The starting design is a 119-residue nanobody lying across the strands of its target, the cell shape determination protein CcmA from Bacteroidota. All structures and binding outcomes here are computed, and none has been checked by experiment.

Target sequence: MKKKVGVMADSPDRLNVIVEGSKIIGDFIAESNVRIDGEIQGNVSSSAKIVIGQTGTITGNLICADADVEGRIEGTLKVEGLLTLRSKAKVTGEIVTAKIQIEEGAEFSGQCKMSNFSSETATSRSKENSLQEDVVY

Starting nanobody: EVQLVESGGGLVQPGRSLTLSCAASGFISDSDIMGWYRQAPGKQRELVAAILNVVTIYADSVKGRFTISRDNAKNSIYLQMNSLRPEDTALYYCARERYTRPSGWSVVWGQGTQVTVSS

The predicted pose of the binder on its target:
């Protein structure tokens, strides 16, 4: 019997949640999707998707595959695929990402560099990220 | 102030492999973003790969062919480049990126190492 999961075999990977009111001083390193509704003073890295909830704050650096930001970040974001800034997001610092979606109302102060700039080498056929995480907005 | 020195570039045929090294003269931390960038003639410098802690990201054009790694004991980062193509021809730069208050974002660049892929 190869199916040992208590849920459907096509369930997403585990989700790490830092709930509102939590505070981490140090680095948070994961291979799973991560939702942050608390405060992190340090670096956050995940090989999967990171969601910064409306109450979430990060001061430091962030590397991930995809990111969805409703809360606040002060630092550097390097996103391999899609970065979404939701309407209440506040980001100060540097962004490098392959694709960016910005909702009306999002605030950004700093520099944003596309990982495939339009220096005549921009790739419109970069991998289409078809995995839309279950981020509410 | 830290200095970064790249090495390992050269002229190679398409399909071959190279390993780039980046030695730091000063402290680099798991909390630093270390990266490889490249700049082809007439083009803007672009990110190739980056690492923070143990998490890596890659540009789509190199994903699956290139691997970034870090050895903090040797104060070095590496870029393994497999299945090289002519379009990988560029000057490759190592970078250390760091965010600190009150200074904000900062970057230290190496001088670059040339990779030329031609048949």
């Amino acid at each position: 019997m190869k199916k040992k999961v208590g849920v459907m075999a096509d369930s997403p990977d585990r989700l790490n949640v830092i709930v509102e009111g939590s505070k981490i001083i140090g680095d948070f390193i994961a291979e799973s999707n991560v939702r942050i509704d608390g405060e992190i003073q340090g670096n956050v890295s995940s090989s999967a998707k990171i969601v910064i909830g409306q109450t979430g704050t990060i001061t430091g650096n962030l590397i991930c595959a995809d990111a969805d930001v409703e809360g606040r970040i002060e630092g550097t974001l390097k996103v391999e695929g899609l970065l979404t800034l939701r309407s209440k997001a506040k980001v100060t610092g540097e962004i490098v990402t392959a694709k960016i979606q910005i909702e009306e109302g999002a605030e950004f102060s700093g520099q944003c560099k596309m990982s495939n700039f339009s220096s005549e080498t921009a790739t419109s056929r970069s991998k289409e990220n078809s995995l839309q995480e279950d981020v509410v907005y | 102030e830290v200095q970064l020195v790249e090495s390992g570039g050269g002229l190679v045929q398409p399909g071959r492999s190279l390993t780039l090294s980046c030695a730091a003269s000063g402290f680099i931390s798991d909390s630093d973003i270390m990266g490889w960038y490249r700049q082809a003639p007439g083009k803007q410098r672009e990110l190739v790969a980056a690492i923070l802690n143990v998490v890596t990201i890659y540009a789509d054009s190199v994903k699956g062919r290139f691997t970034i790694s870090r050895d903090n004991a040797k104060n070095s980062i590496y870029l393994q480049m497999n299945s090289l193509r002519p379009e990988d021809t560029a000057l490759y730069y190592c970078a250390r990126e760091r965010y600190t208050r009150p200074s904000g974002w900062s970057v230290v660049w190496g001088q670059g190492t040339q990779v030329t892929v031609s048949s």

The nanobody's CDR1 reaches target D27 and K78, CDR2 covers the area around target S45 and I63, and CDR3 extends to target E74 and E94. Framework residues also touch target K78, E80 and V96. Numbering runs sequentially along each chain, without an antibody scheme. Mutations are always in the nanobody, and each mutant is compared with the baseline, the best design so far.

## Mutant 1: S31K

Q: In CDR1, S31 hydrogen-bonds to target D27 and has a backbone hydrogen bond with target N43. What does lysine do here?

A: Predicted affinity is essentially unchanged, so serine stays. K31 forms a salt bridge with D27 and adds a backbone bond with target N61, while binder I33 loses contact with target I63. The gains and losses may cancel.

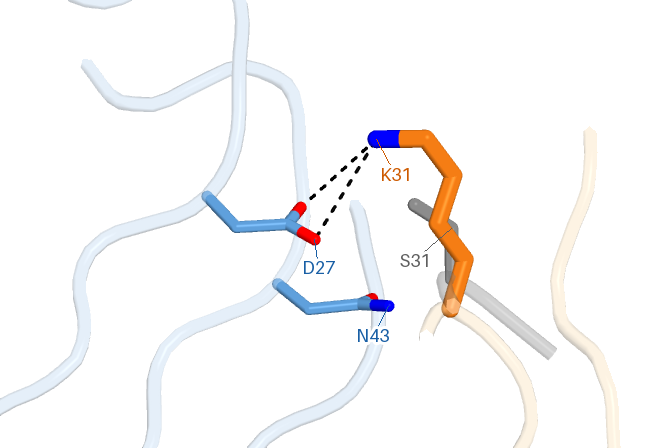
S31K beside target D27 and N43, with the old side chain gray, the new one orange and target residues blue. In every panel, a dashed line is a polar contact in that particular model; some don't hold up in repeat predictions, and the text doesn't count them.

## Mutant 2: V55F+Y99S

Q: V55 in CDR2 rests against target S45, S46 and I63. Y99 in CDR3 lies on target E74 and G75, hydrogen-bonding to E74. How does V55F+Y99S fare?

A: The modelled interface deteriorates sharply, and both mutations are dropped. The nanobody cannot be placed reliably. Crowding by phenylalanine or loss of the tyrosine ring could be responsible.

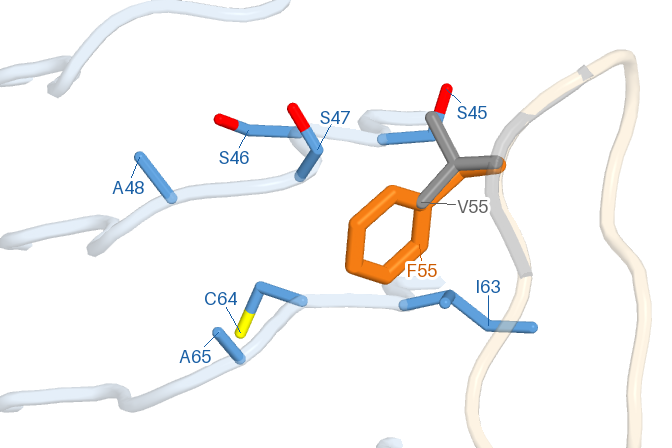
V55F laid onto the earlier design's pose, near target S45, S46 and I63.

## Mutant 3: I33T+R101H

Q: I33 in CDR1 touches target N61, I63, T76 and K78. R101 in CDR3 touches target T59 and forms a salt bridge with target E74. What follows from I33T+R101H?

A: Predicted affinity increases, and both mutations enter the baseline. T33 touches only K78, and H101 has no consistent partner. Elsewhere, binder D60 gains a hydrogen bond to target N116, and binder Y99 reaches target G60. Smaller side chains may let the loops settle better, though this pair cannot separate their contributions.

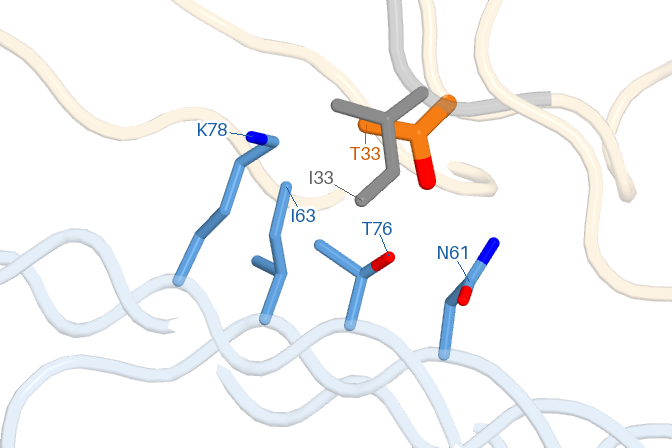
I33T among target N61, I63, T76 and K78.

## Mutant 4: I51M+H101Y

Q: I51 in CDR2 only grazes target I63, and binder H101 lacks a stable contact. Does I51M+H101Y make a difference?

A: The modelled interface is about as good as before, and the baseline stands. M51 remains marginal, while Y101 lies against target Q41 and T59. These added contacts bring no evident benefit to the pair.

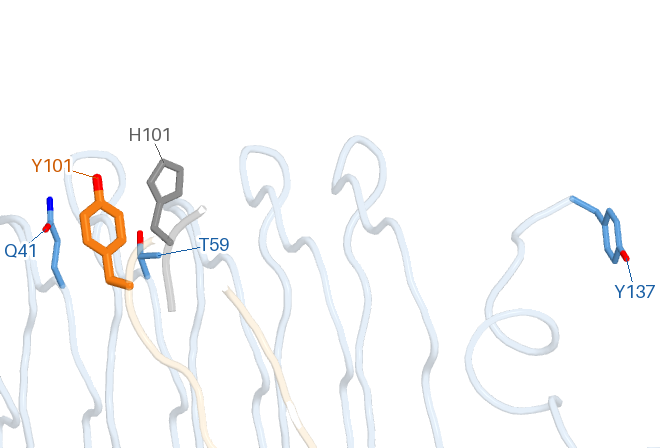
H101Y with target Q41, T59 and Y137.

## Mutant 5: I57H

Q: I57 in CDR2 sits against target I63, K78 and E80. What happens with histidine?

A: The mutant is predicted to bind much more weakly and is set aside, with no dependable binding geometry. Isoleucine probably fits against I63 and the hydrocarbon stems of the two charged residues, a surface ill suited to a rigid polar ring.

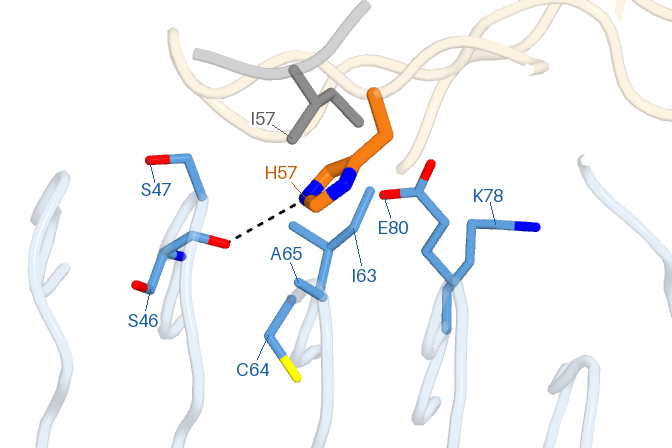
I57H near target I63, K78 and E80.

## Mutant 6: W105R

Q: In the baseline, W105 of CDR3 hydrogen-bonds to target T76 and leans on target E94. How does arginine compare?

A: The modelled interface improves, and W105R is carried forward. R105 forms a salt bridge with E94. Binder H101 now touches target T59, while binder D60 loses its bond to target N116. A more polar side chain may suit this acidic spot better than a bulky indole.

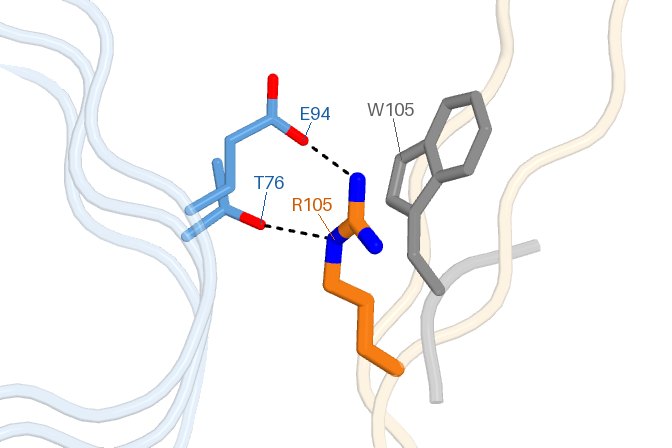
W105R beside target T76 and E94.

## Mutant 7: I57L+Y99D

Q: Binder I57 contacts target I63, K78 and E80. Binder Y99 spans target T59, G60, E74 and G75, hydrogen-bonding to E74. What is the effect of I57L+Y99D?

A: Predicted affinity decreases steeply, so neither is kept. L57 retains the old partners and adds target V79, but D99 touches only G60. Replacing the ring with a negative charge near E74 is the likelier cause, although leucine is not tested alone.

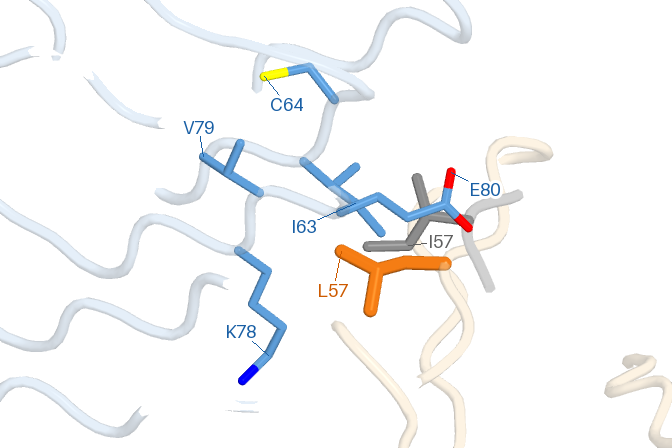
I57L with target I63, K78, V79 and E80.

## Mutant 8: S31R

Q: Binder S31 still hydrogen-bonds to target D27 and N43. What does arginine bring?

A: Much weaker binding is predicted, and serine remains. R31 forms a salt bridge with D27 and keeps the backbone bond with N43, but binder N53 loses its own hydrogen bond to D27. Since lysine was tolerated earlier, the broad guanidinium group disturbing that bond is a more plausible cause than charge.

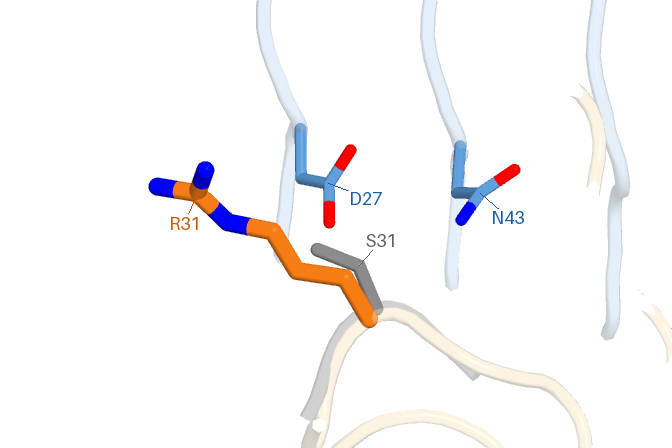
S31R next to target D27 and N43.

## Mutant 9: L52N+R98Q

Q: L52 in CDR2 covers target N43, S45, N61, L62 and I63, whereas R98 in CDR3 just brushes target N61. Where does L52N+R98Q lead?

A: The modelled interface deteriorates badly, and the pair is discarded. No clear placement emerges. Losing the central, hydrophobic leucine seems the greater disruption, but R98Q may contribute.

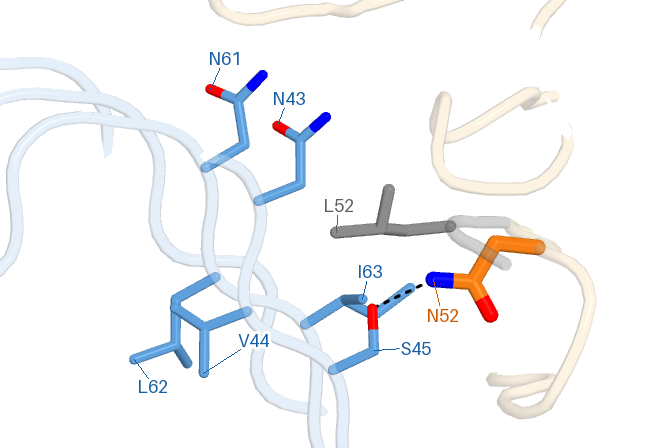
L52N over target N43, S45, N61 and I63.

## Mutant 10: R105H

Q: Binder R105 pairs with target E94 through a salt bridge. What if it becomes histidine?

A: Predicted affinity holds about level, and the baseline keeps arginine. H105 hydrogen-bonds to target T76 instead. The salt bridge therefore seems replaceable by another polar contact.

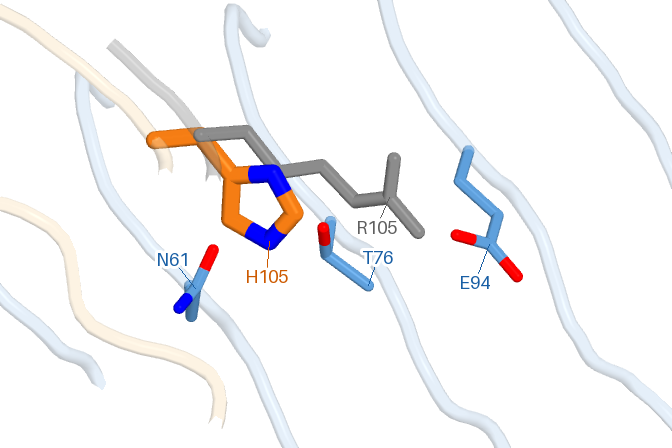
R105H with target N61, T76 and E94.

## Mutant 11: N53I

Q: N53 in CDR2 hydrogen-bonds to target D27 and S45 and touches target I29. How does isoleucine do in its place?

A: This mutant is predicted to bind far more weakly and is not retained. Its position on the target is uncertain. Although similar in size, the isoleucine side chain cannot make hydrogen bonds, which probably leaves the target's polar groups unsatisfied.

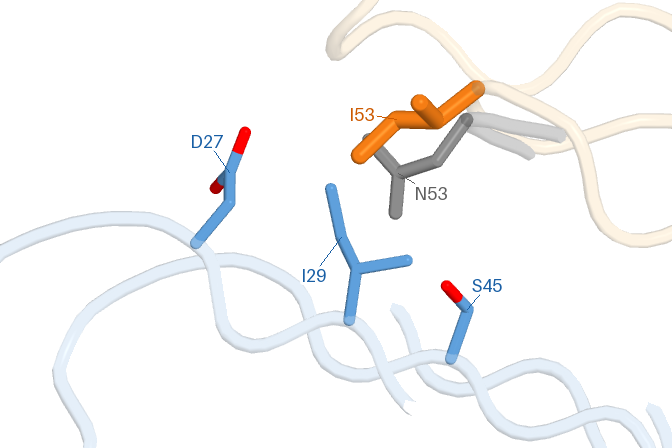
N53I beside target D27, I29 and S45.

## Mutant 12: I57H

Q: Binder I57 still meets target I63, K78 and E80. How does I57H behave now that the baseline carries R105?

A: Again predicted affinity decreases greatly, and isoleucine stays. The complex has no reliable arrangement. Seeing this in both backgrounds suggests a local mismatch.

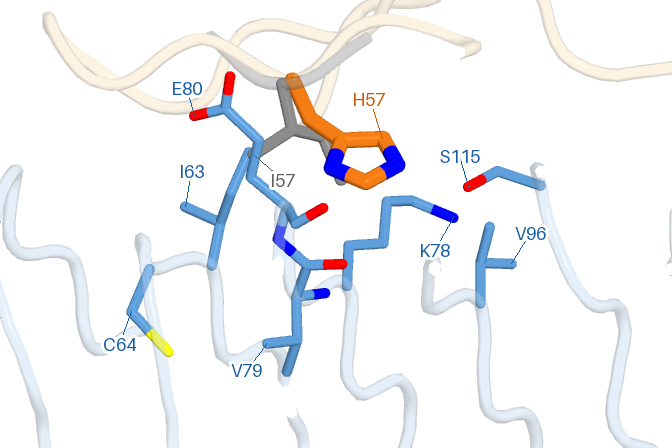
I57H among target I63, K78, E80 and V96.

## Mutant 13: V55I

Q: Binder V55 lies against target S45, S46, S47 and I63. What does isoleucine's extra carbon do?

A: The modelled interface is of similar quality, so valine is retained. I55 keeps the serine contacts but loses I63. The site appears to accept a slightly larger branched residue without rewarding it.

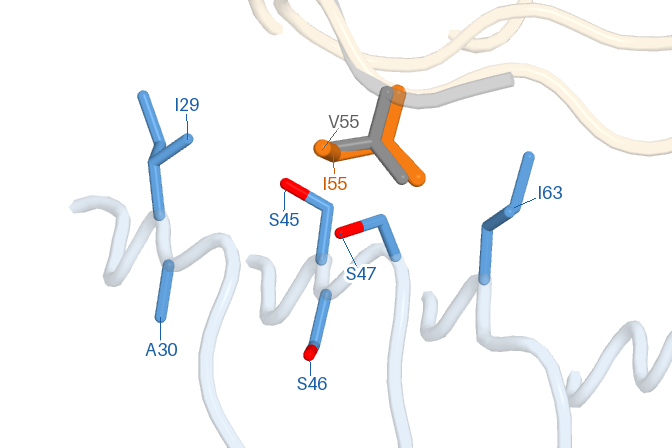
V55I near target S45, S46, S47 and I63.

## Mutant 14: I57M

Q: What happens when methionine replaces binder I57 against target I63, K78 and E80?

A: There is little change in predicted affinity, and the baseline stands. M57 keeps those contacts and adds target V79, while binder A50 gains contact with K78. A flexible, nonpolar chain can apparently do the same job as isoleucine.

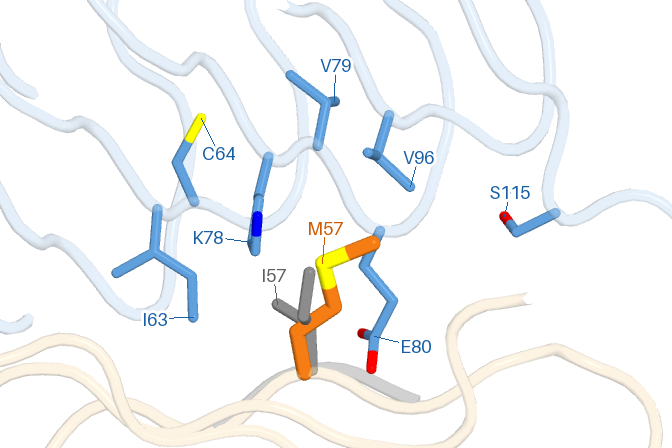
I57M with target I63, K78, V79 and E80.

## Mutant 15: I57Y+H101K

Q: Binder I57 rests on target I63, K78 and E80. Binder H101 now touches target Q41 and T59 and hydrogen-bonds to the T59 backbone. How does I57Y+H101K turn out?

A: The modelled interface deteriorates severely, and neither mutation is adopted. No trustworthy bound structure results. A poorly fitting ring at position 57 would echo the histidine mutants, but losing the H101 contacts could also matter.

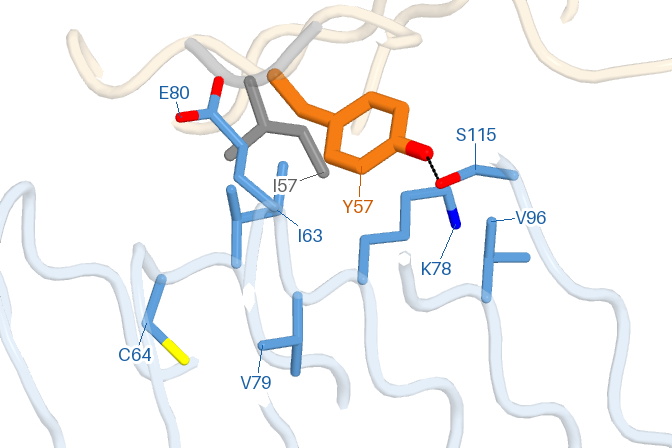
I57Y near target I63, K78 and E80.

## Mutant 16: H101R+R105W

Q: Binder H101 contacts target Q41 and T59, and binder R105 pairs with target E94. What comes of restoring both starting residues with H101R+R105W?

A: A large decrease in predicted affinity follows, leaving the baseline as it is. R101 touches only Q41, without its original salt bridge to target E74, and W105 touches only target T76. Losing the polar contacts with T59 and E94 together may loosen CDR3.

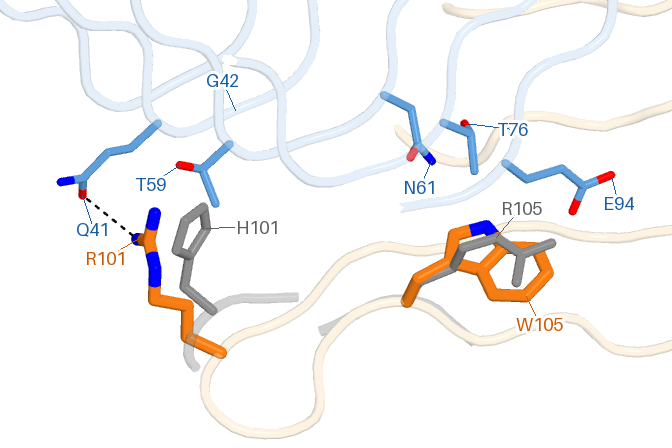
H101R+R105W with target Q41, T59, T76 and E94.

## Mutant 17: T33I

Q: Binder T33 touches only target K78. What does a return to isoleucine do?

A: The mutant is predicted to bind more weakly, so threonine stays. I33 touches target N61 and I63 as well as K78, so lost contacts do not explain the result. This single reversal supports a benefit from threonine itself, perhaps because a small polar residue suits the mostly polar surroundings.

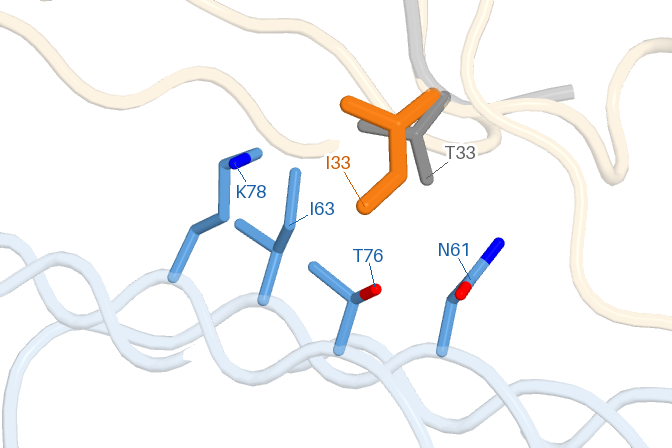
T33I among target N61, I63, T76 and K78.

## The resulting design

The best design is mutant 6, carrying I33T+R101H+W105R. It is predicted to bind much more tightly than the starting nanobody, though confidence in its modelled interface is moderate.

Final nanobody: EVQLVESGGGLVQPGRSLTLSCAASGFISDSDTMGWYRQAPGKQRELVAAILNVVTIYADSVKGRFTISRDNAKNSIYLQMNSLRPEDTALYYCARERYTHPSGRSVVWGQGTQVTVSS

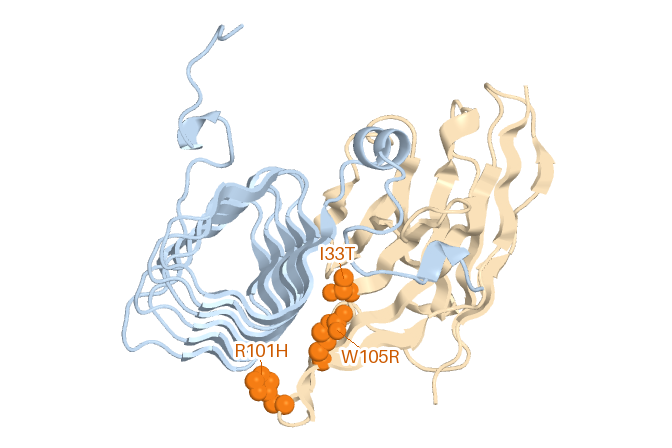
The final complex, with the target pale blue, the binder pale orange and side chains that differ from the start as orange spheres.

On this face of CcmA, the predictions favor a nonpolar CDR2 patch, with L52, V55 and I57 gathered around target I63. Isoleucine is tolerated at binder position 55, and methionine at 57. Polar contacts surround the patch: binder S31 and N53 hydrogen-bond to target D27, binder Y37 and E97 hold target K78, and binder Y58 and K63 engage target E80, although these last four binder positions go untested.

The predictions also favor threonine over isoleucine at binder position 33, and arginine or histidine over tryptophan at 105. Rings at binder positions 99 and 101 appear useful near target T59, but that evidence comes from paired mutations. The clearest changes to avoid are I57H, N53I and S31R. Paired mutants also caution against aromatic residues at 55 or 57, a polar residue at 52, and a small or acidic one at 99.